# A minibinder against Rickettsia felis glutaredoxin 1

The starting design is a 90-residue, three-helix minibinder that lays its first helix across glutaredoxin 1 from Rickettsia felis.

Target sequence: MNKAILHTIIIYTLASCPYCIKAKALLDEKNVVYEEIEVSNFTQEEKEKFIKKSGGKKTVPQIFIDNIHVGGCDALFDLEKEGRLDKLLEGQPKKKMPAAGA

Starting design: NAAIMKEVMKKINFIEFSVWNTEDYIAKGKINSKPYAPDLKEIKKGLAESKDLVKDKNPPLKIKKKAKKKAKATKKLMLKVAAAVKKAKQ

Structure prediction before any mutation:
Amino acid sequence: MNKAILHTIIIYTLASCPYCIKAKALLDEKNVVYEEIEVSNFTQEEKEKFIKKSGGKKTVPQIFIDNIHVGGCDALFDLEKEGRLDKLLEGQPKKKMPAAGA
Amino acid sequence: NAAIMKEVMKKINFIEFSVWNTEDYIAKGKINSKPYAPDLKEIKKGLAESKDLVKDKNPPLKIKKKAKKKAKATKKLMLKVAAAVKKAKQ
């Protein structure tokens, strides 16, 4: 069983993007650990992989929970409004730093 | 020179993603929200910086063409944003 990449949250962002800030604020409120990837640093190959992984979407933020594409800021807040976000976040690490930055 | 190419590409990427986000905001009717207004100023600044960096550093032709294409697309977008903002005030 390959569990090393399970229980991850990844958010792709751009500096000063208001909706990226808003999405991160919601994740912070849920007290979950997530990884932020800033897209301006992408190579062309990384950019193409991001777009493909995001279902053809080019916008930020884009949020992935356990490698499942949730969508952007609106999608994340829709899940919260529908009462579904907490269930998706079950099992995610909370408020503690992974040892040795694994 | 590799560090210079990285910096040019970072500026181009910033503009490109900013343009894509702005186009999405326009399509969704979000252009008149307060959080968006700072992005417009940053896009203008980023475009000016990218133009100066390309001129001053004389990057490979492929990078120059990409930067020129993005500058043109950004200018068109900024006109569209200005029109949308004016309309949305009502």

Along that helix, binder Lys10 and Asn13 meet target Ser40, Phe14 and Phe17 lie against target Leu14, and Asn21 reaches target Val60. Farther on, the binder approaches target Pro18, Tyr19 and Asp74. All structures and binding effects here are computed predictions, not measurements. Each variant is compared with the reference, meaning the best design so far, and all changes are in the binder.

## The first helix and the loop after it

The first variant, N21H, is predicted to bind far more weakly than the start. Binder Asn21 rests against target Thr59 and Val60 and hydrogen-bonds to the Val60 backbone. With histidine there, the binder cannot be placed reliably. A backbone partner has little freedom to move, so the larger ring probably cannot reproduce the geometry of the small amide.

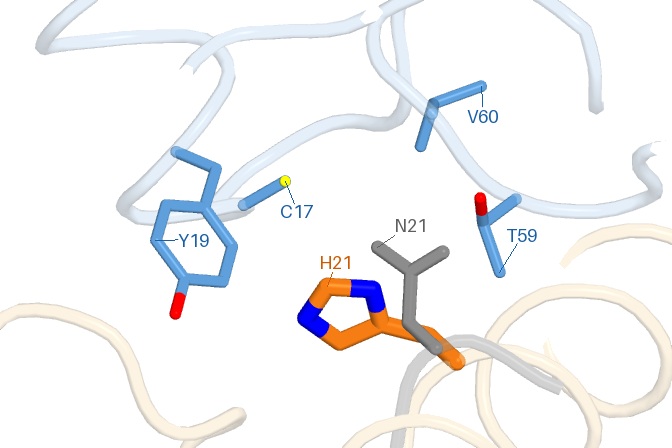
N21H is shown near target Tyr19, Thr59 and Val60, with the old side chain gray, the new one orange and target residues blue. These views use one predicted model apiece and draw its polar contacts as dashes; the text goes by what most predictions agree on, which may be fewer bonds.

Combining N1S, K30R and K68L leaves predicted binding about the same. In the binder's loop, Arg30 keeps lysine's salt bridge to target Asp74 and also touches Tyr19, while binder Lys28 gains a bridge to Asp74. Binder positions 1 and 68 make no lasting contact. The added interactions bring no evident benefit, and the start remains the reference.

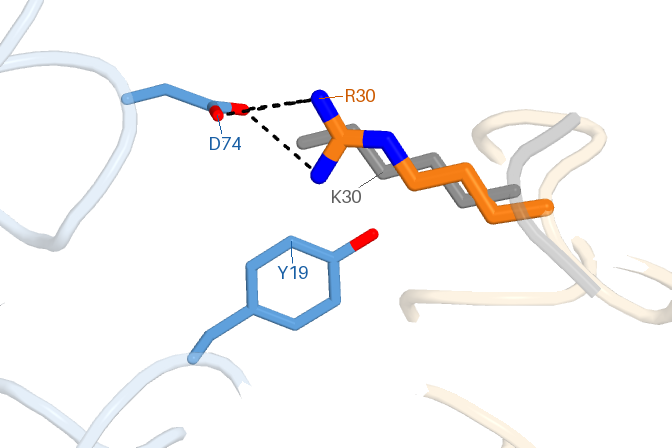
K30R is shown with target Tyr19 and Asp74.

For F17Q, W20E and K28N together, the predicted effect is strongly negative. In the reference, binder Phe17 sits among target Leu14, Val39, Lys47 and Phe50, binder Trp20 covers target Lys47, Ile51 and Lys58, and binder Lys28 only grazes target Asp74. The variant has no dependable pose. Trading aromatic rings for polar groups plausibly removes needed hydrophobic surface, though no single change can be blamed.

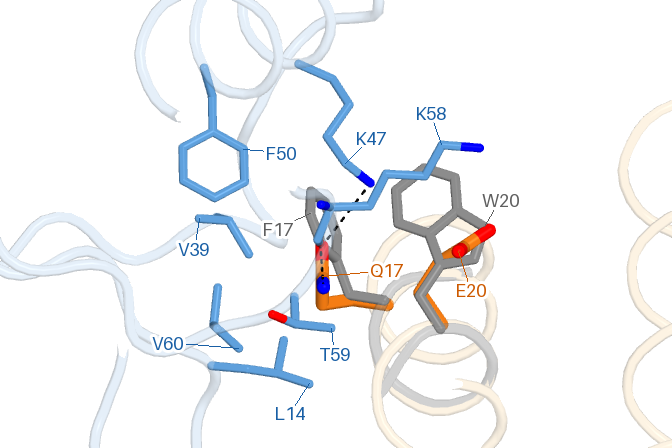
F17Q and W20E appear with target residues including Leu14, Val39, Lys47, Phe50 and Lys58.

The variant with K30R, N32K and K68L outperforms the reference in silico, and all three changes are carried forward. Binder Arg30 again pairs with target Asp74 and leans on Tyr19, now also hydrogen-bonding to that tyrosine, as its broad guanidinium group allows. Binder Phe17 gains contact with target Phe42, while binder Pro35 loses target Pro18. Since K30R and K68L also appear in the earlier neutral variant, arginine alone cannot take the credit. Binder Lys32 has no stable partner, so any contribution from it may be indirect.

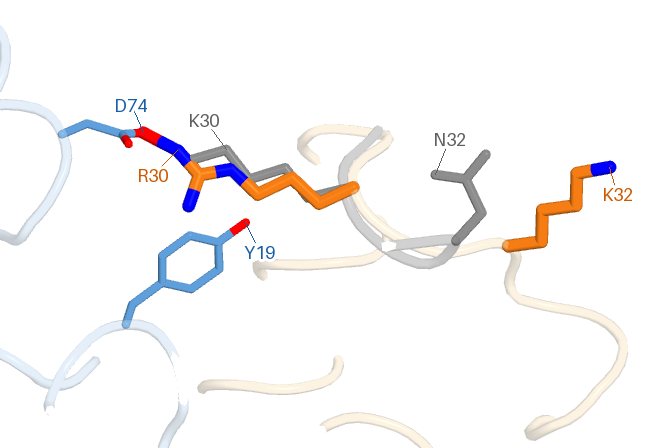
K30R and N32K are shown with target Tyr19 and Asp74.

## The face toward target Ser40 and Lys47, and a site away from it

K64L, in the third helix, is neutral in silico and is not kept. Neither side chain engages the target, which fits the unchanged prediction.

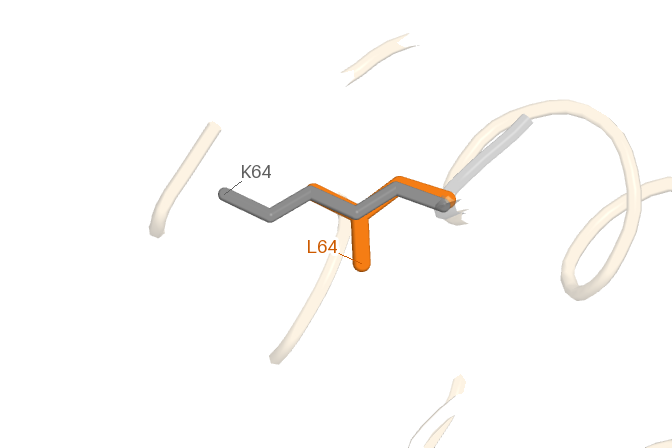
K64L is shown with the old binder laid onto the new pose and no target residue near enough to draw.

F17D underperforms by a wide margin in silico. The binder's Phe17 ring is surrounded by target Leu14, Val39, Phe42, Phe50, Lys47 and Lys58, and with aspartate no credible complex emerges. The lysines might seem to invite an acid, but their long hydrocarbon stems can also line a hydrophobic pocket. Aspartate would probably leave that pocket underfilled while paying to shed its water.

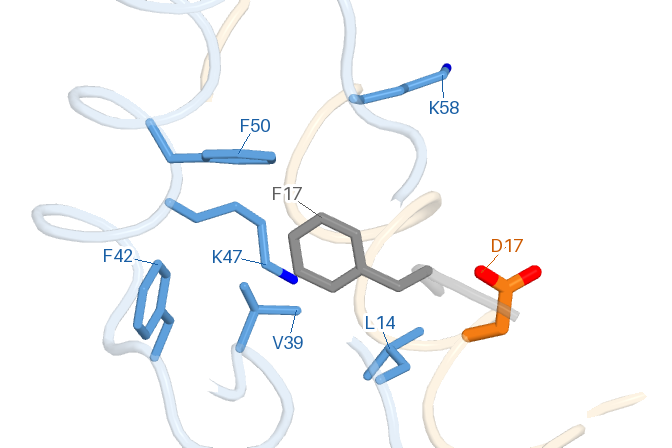
F17D is shown among target Leu14, Val39, Phe42, Lys47, Phe50 and Lys58.

Next door, E16Q makes little predicted difference. Binder Glu16 forms a salt bridge with target Lys47, whereas glutamine holds no consistent contact. Exposed ion pairs often contribute little because water competes for both partners, which may be the case here. The reference keeps Glu16.

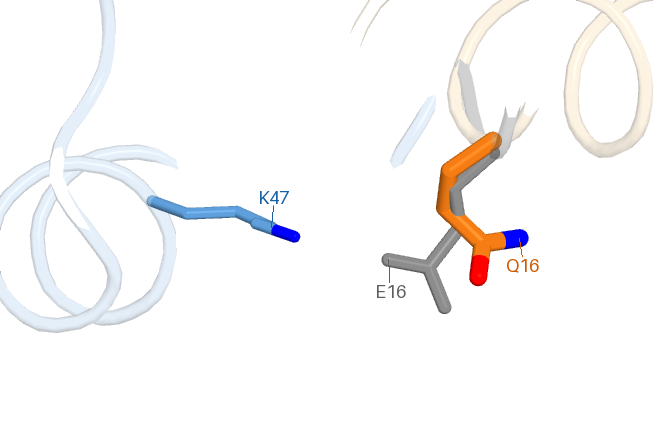
E16Q is shown beside target Lys47.

With M9F, K10M and N13H, the design is predicted to bind much more weakly. In the reference, binder Lys10 touches target Ser40 and hydrogen-bonds to Asn41. Binder Asn13 hydrogen-bonds to the backbone of target Ser40 and Phe42 and to Lys47, while binder Met9 has no regular partner. The variant's placement is uncertain. Disruption of this polar network is a likely cause, but the changes are not tested separately.

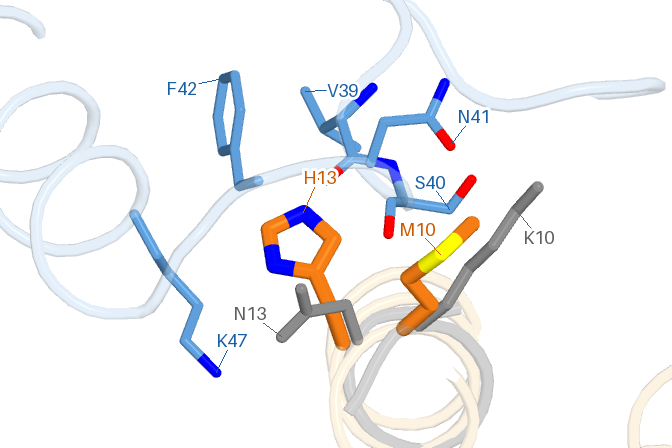
N13H and K10M are shown near target Ser40, Asn41, Phe42 and Lys47, with the variant laid onto the earlier design's pose.

Pairing K10T with F17D has a large negative predicted effect, and no trustworthy pose results. Threonine may be too short to reach target Asn41 as binder Lys10 does. However, F17D alone already produces such a drop, so this variant says little about position 10.

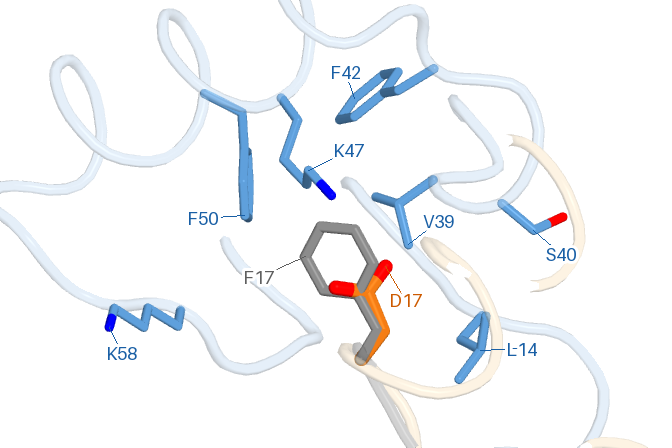
F17D is shown near target Leu14, Val39, Phe42 and Phe50, with the variant laid onto the earlier design's pose.

## The aromatic side chains near target Lys58 and Leu14

N1S with W20Y is predicted to bind more tightly, and both changes enter the reference. Binder Trp20 lies against target Ile51 and Lys58, while the smaller tyrosine retains only Lys58. Binder Asn13 also loses its hydrogen bond to target Lys47, and binder Lys51 comes close to that same positive residue. These contacts do not explain the gain. Position 1 stays out of contact, making W20Y the likelier contributor, though it is not isolated.

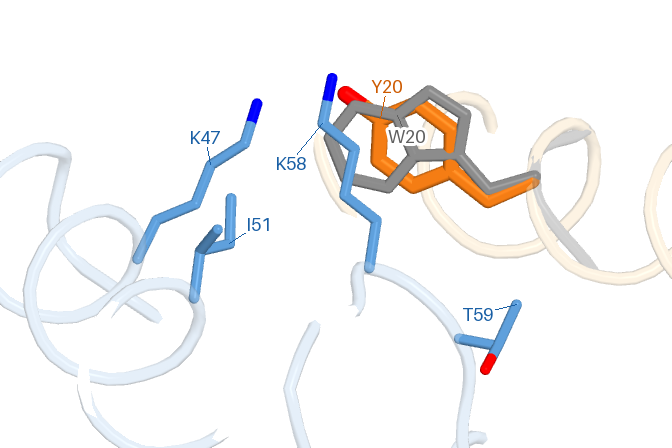
W20Y is shown with target Lys47, Ile51, Lys58 and Thr59.

At the same position, Y20N performs on a par with the reference in silico. Asparagine still touches target Lys58 and adds a hydrogen bond to its backbone, and binder Lys51 no longer crowds target Lys47. An aromatic ring therefore seems optional here, although Tyr20 stays in the reference.

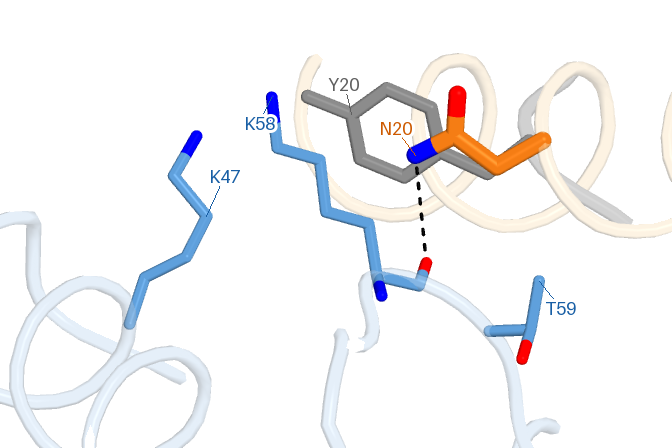
Y20N is shown with target Lys47, Lys58 and Thr59.

The combination of K10R, F14I and F17L underperforms severely in silico. It alters the binder side chains facing target Ser40, Asn41, Leu14 and the pocket around Phe50, and no well-defined binding mode remains. Each change preserves charge or hydrophobicity, which suggests that shape matters at one or more of these positions.

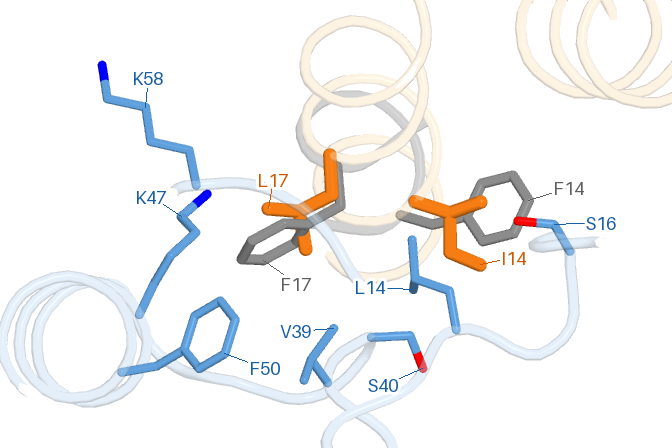
F17L and F14I appear with target residues including Leu14, Val39, Ser40 and Phe50.

Much weaker binding is predicted for F14M with F17M. Binder Met14 touches target Ser40 instead of Leu14. Binder Met17 keeps target Val39, Lys47 and Phe50 but loses Leu14, Phe42 and Lys58, and binder Lys10 shifts its packing from target Ser40 to Asn41. Neither methionine covers target Leu14, so flexible chains appear to be poor substitutes for this pair of flat rings.

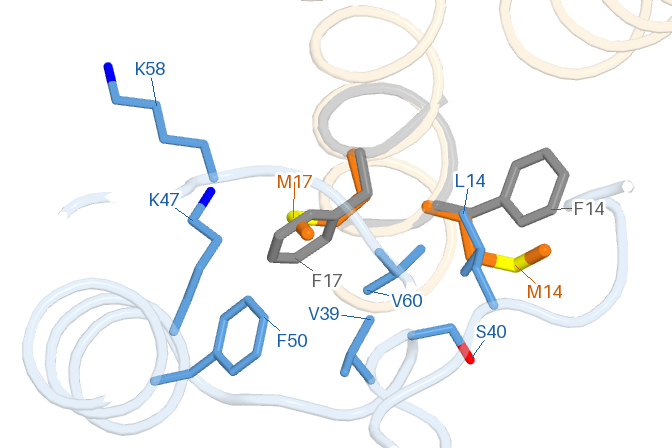
F17M and F14M appear with target residues including Leu14, Val39, Ser40, Lys47 and Phe50.

## The third helix and the contact with target Leu14

K70Q leaves the prediction essentially unchanged and is not retained. This third-helix position makes no sustained contact with the target as either lysine or glutamine.

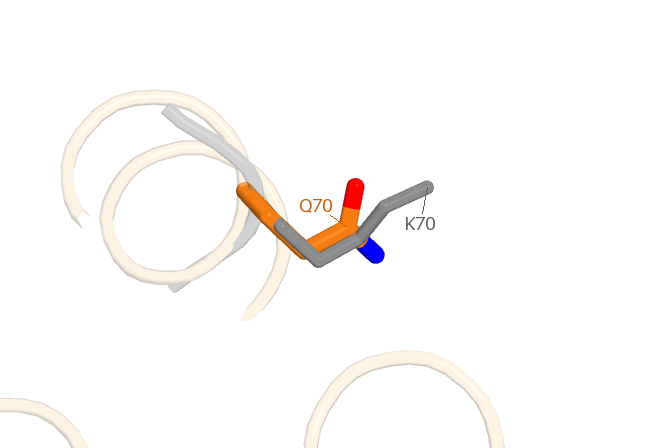
K70Q is shown with no target residue near enough to draw.

On its own, F14L has a negative predicted effect, though a smaller one than the combinations that also alter position 17. The binder's new leucine still meets target Leu14. Binder Phe17 loses target Phe42, while binder Asn13 regains its hydrogen bond to target Lys47. The Phe14 ring may offer a broader surface and help seat its neighbor, and the reference keeps it.

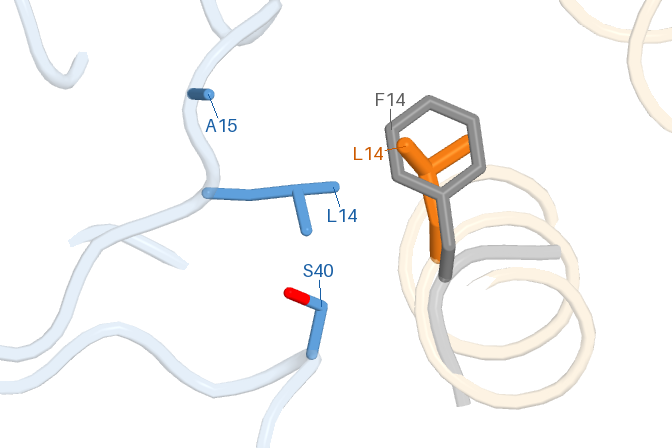
F14L is shown with target Leu14, Ala15 and Ser40.

K89L, near the end of the third helix, outperforms the reference in silico and is kept. Binder Lys89 has no settled contact, whereas leucine rests against target Pro18 and Tyr19. Those rings offer nonpolar surface that probably suits leucine better than a charged, mobile lysine.

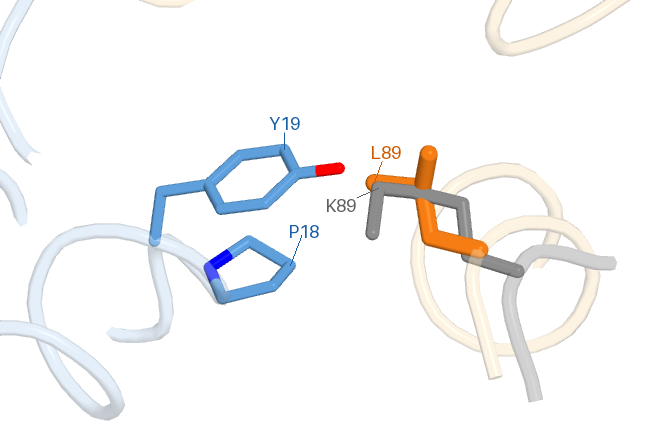
K89L is shown with target Pro18 and Tyr19.

## The whole interface

The best design overall carries N1S, W20Y, K30R, N32K, K68L and K89L. It is predicted to bind far more tightly than the start, with a confidently modelled interface.

Final design: SAAIMKEVMKKINFIEFSVYNTEDYIAKGRIKSKPYAPDLKEIKKGLAESKDLVKDKNPPLKIKKKALKKAKATKKLMLKVAAAVKKALQ

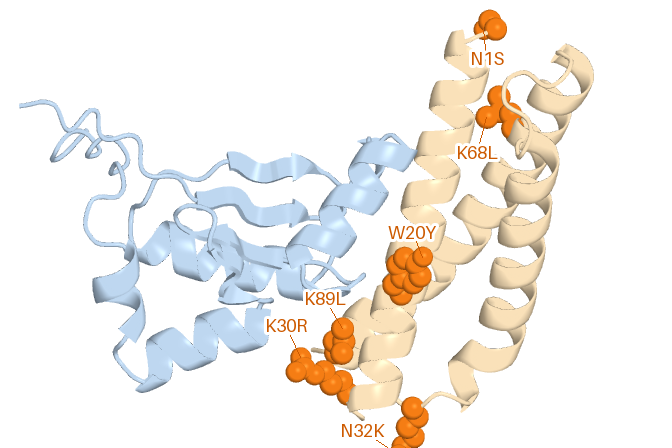
The final complex is shown with the target pale blue, the binder pale orange and side chains that differ from the start as orange spheres.

The predictions favor a binder with phenylalanine at position 17, filling the pocket around target Val39 and Phe50, and another at position 14 against target Leu14. On either side, they favor keeping small amides that bond to the target backbone: binder Asn21 and, on less direct evidence, Asn13 with nearby Lys10. They also favor leucine at binder position 89 over target Pro18 and Tyr19. Binder Arg30 fits between target Tyr19 and Asp74, although its separate benefit is not established.

Binder position 20 accepts tyrosine or asparagine, the Glu16 salt bridge appears dispensable, and positions 64 and 70 tolerate the changes tried. The predictions argue against aspartate at position 17, histidine at position 21, and replacing the paired phenylalanines with branched or flexible side chains, even hydrophobic ones.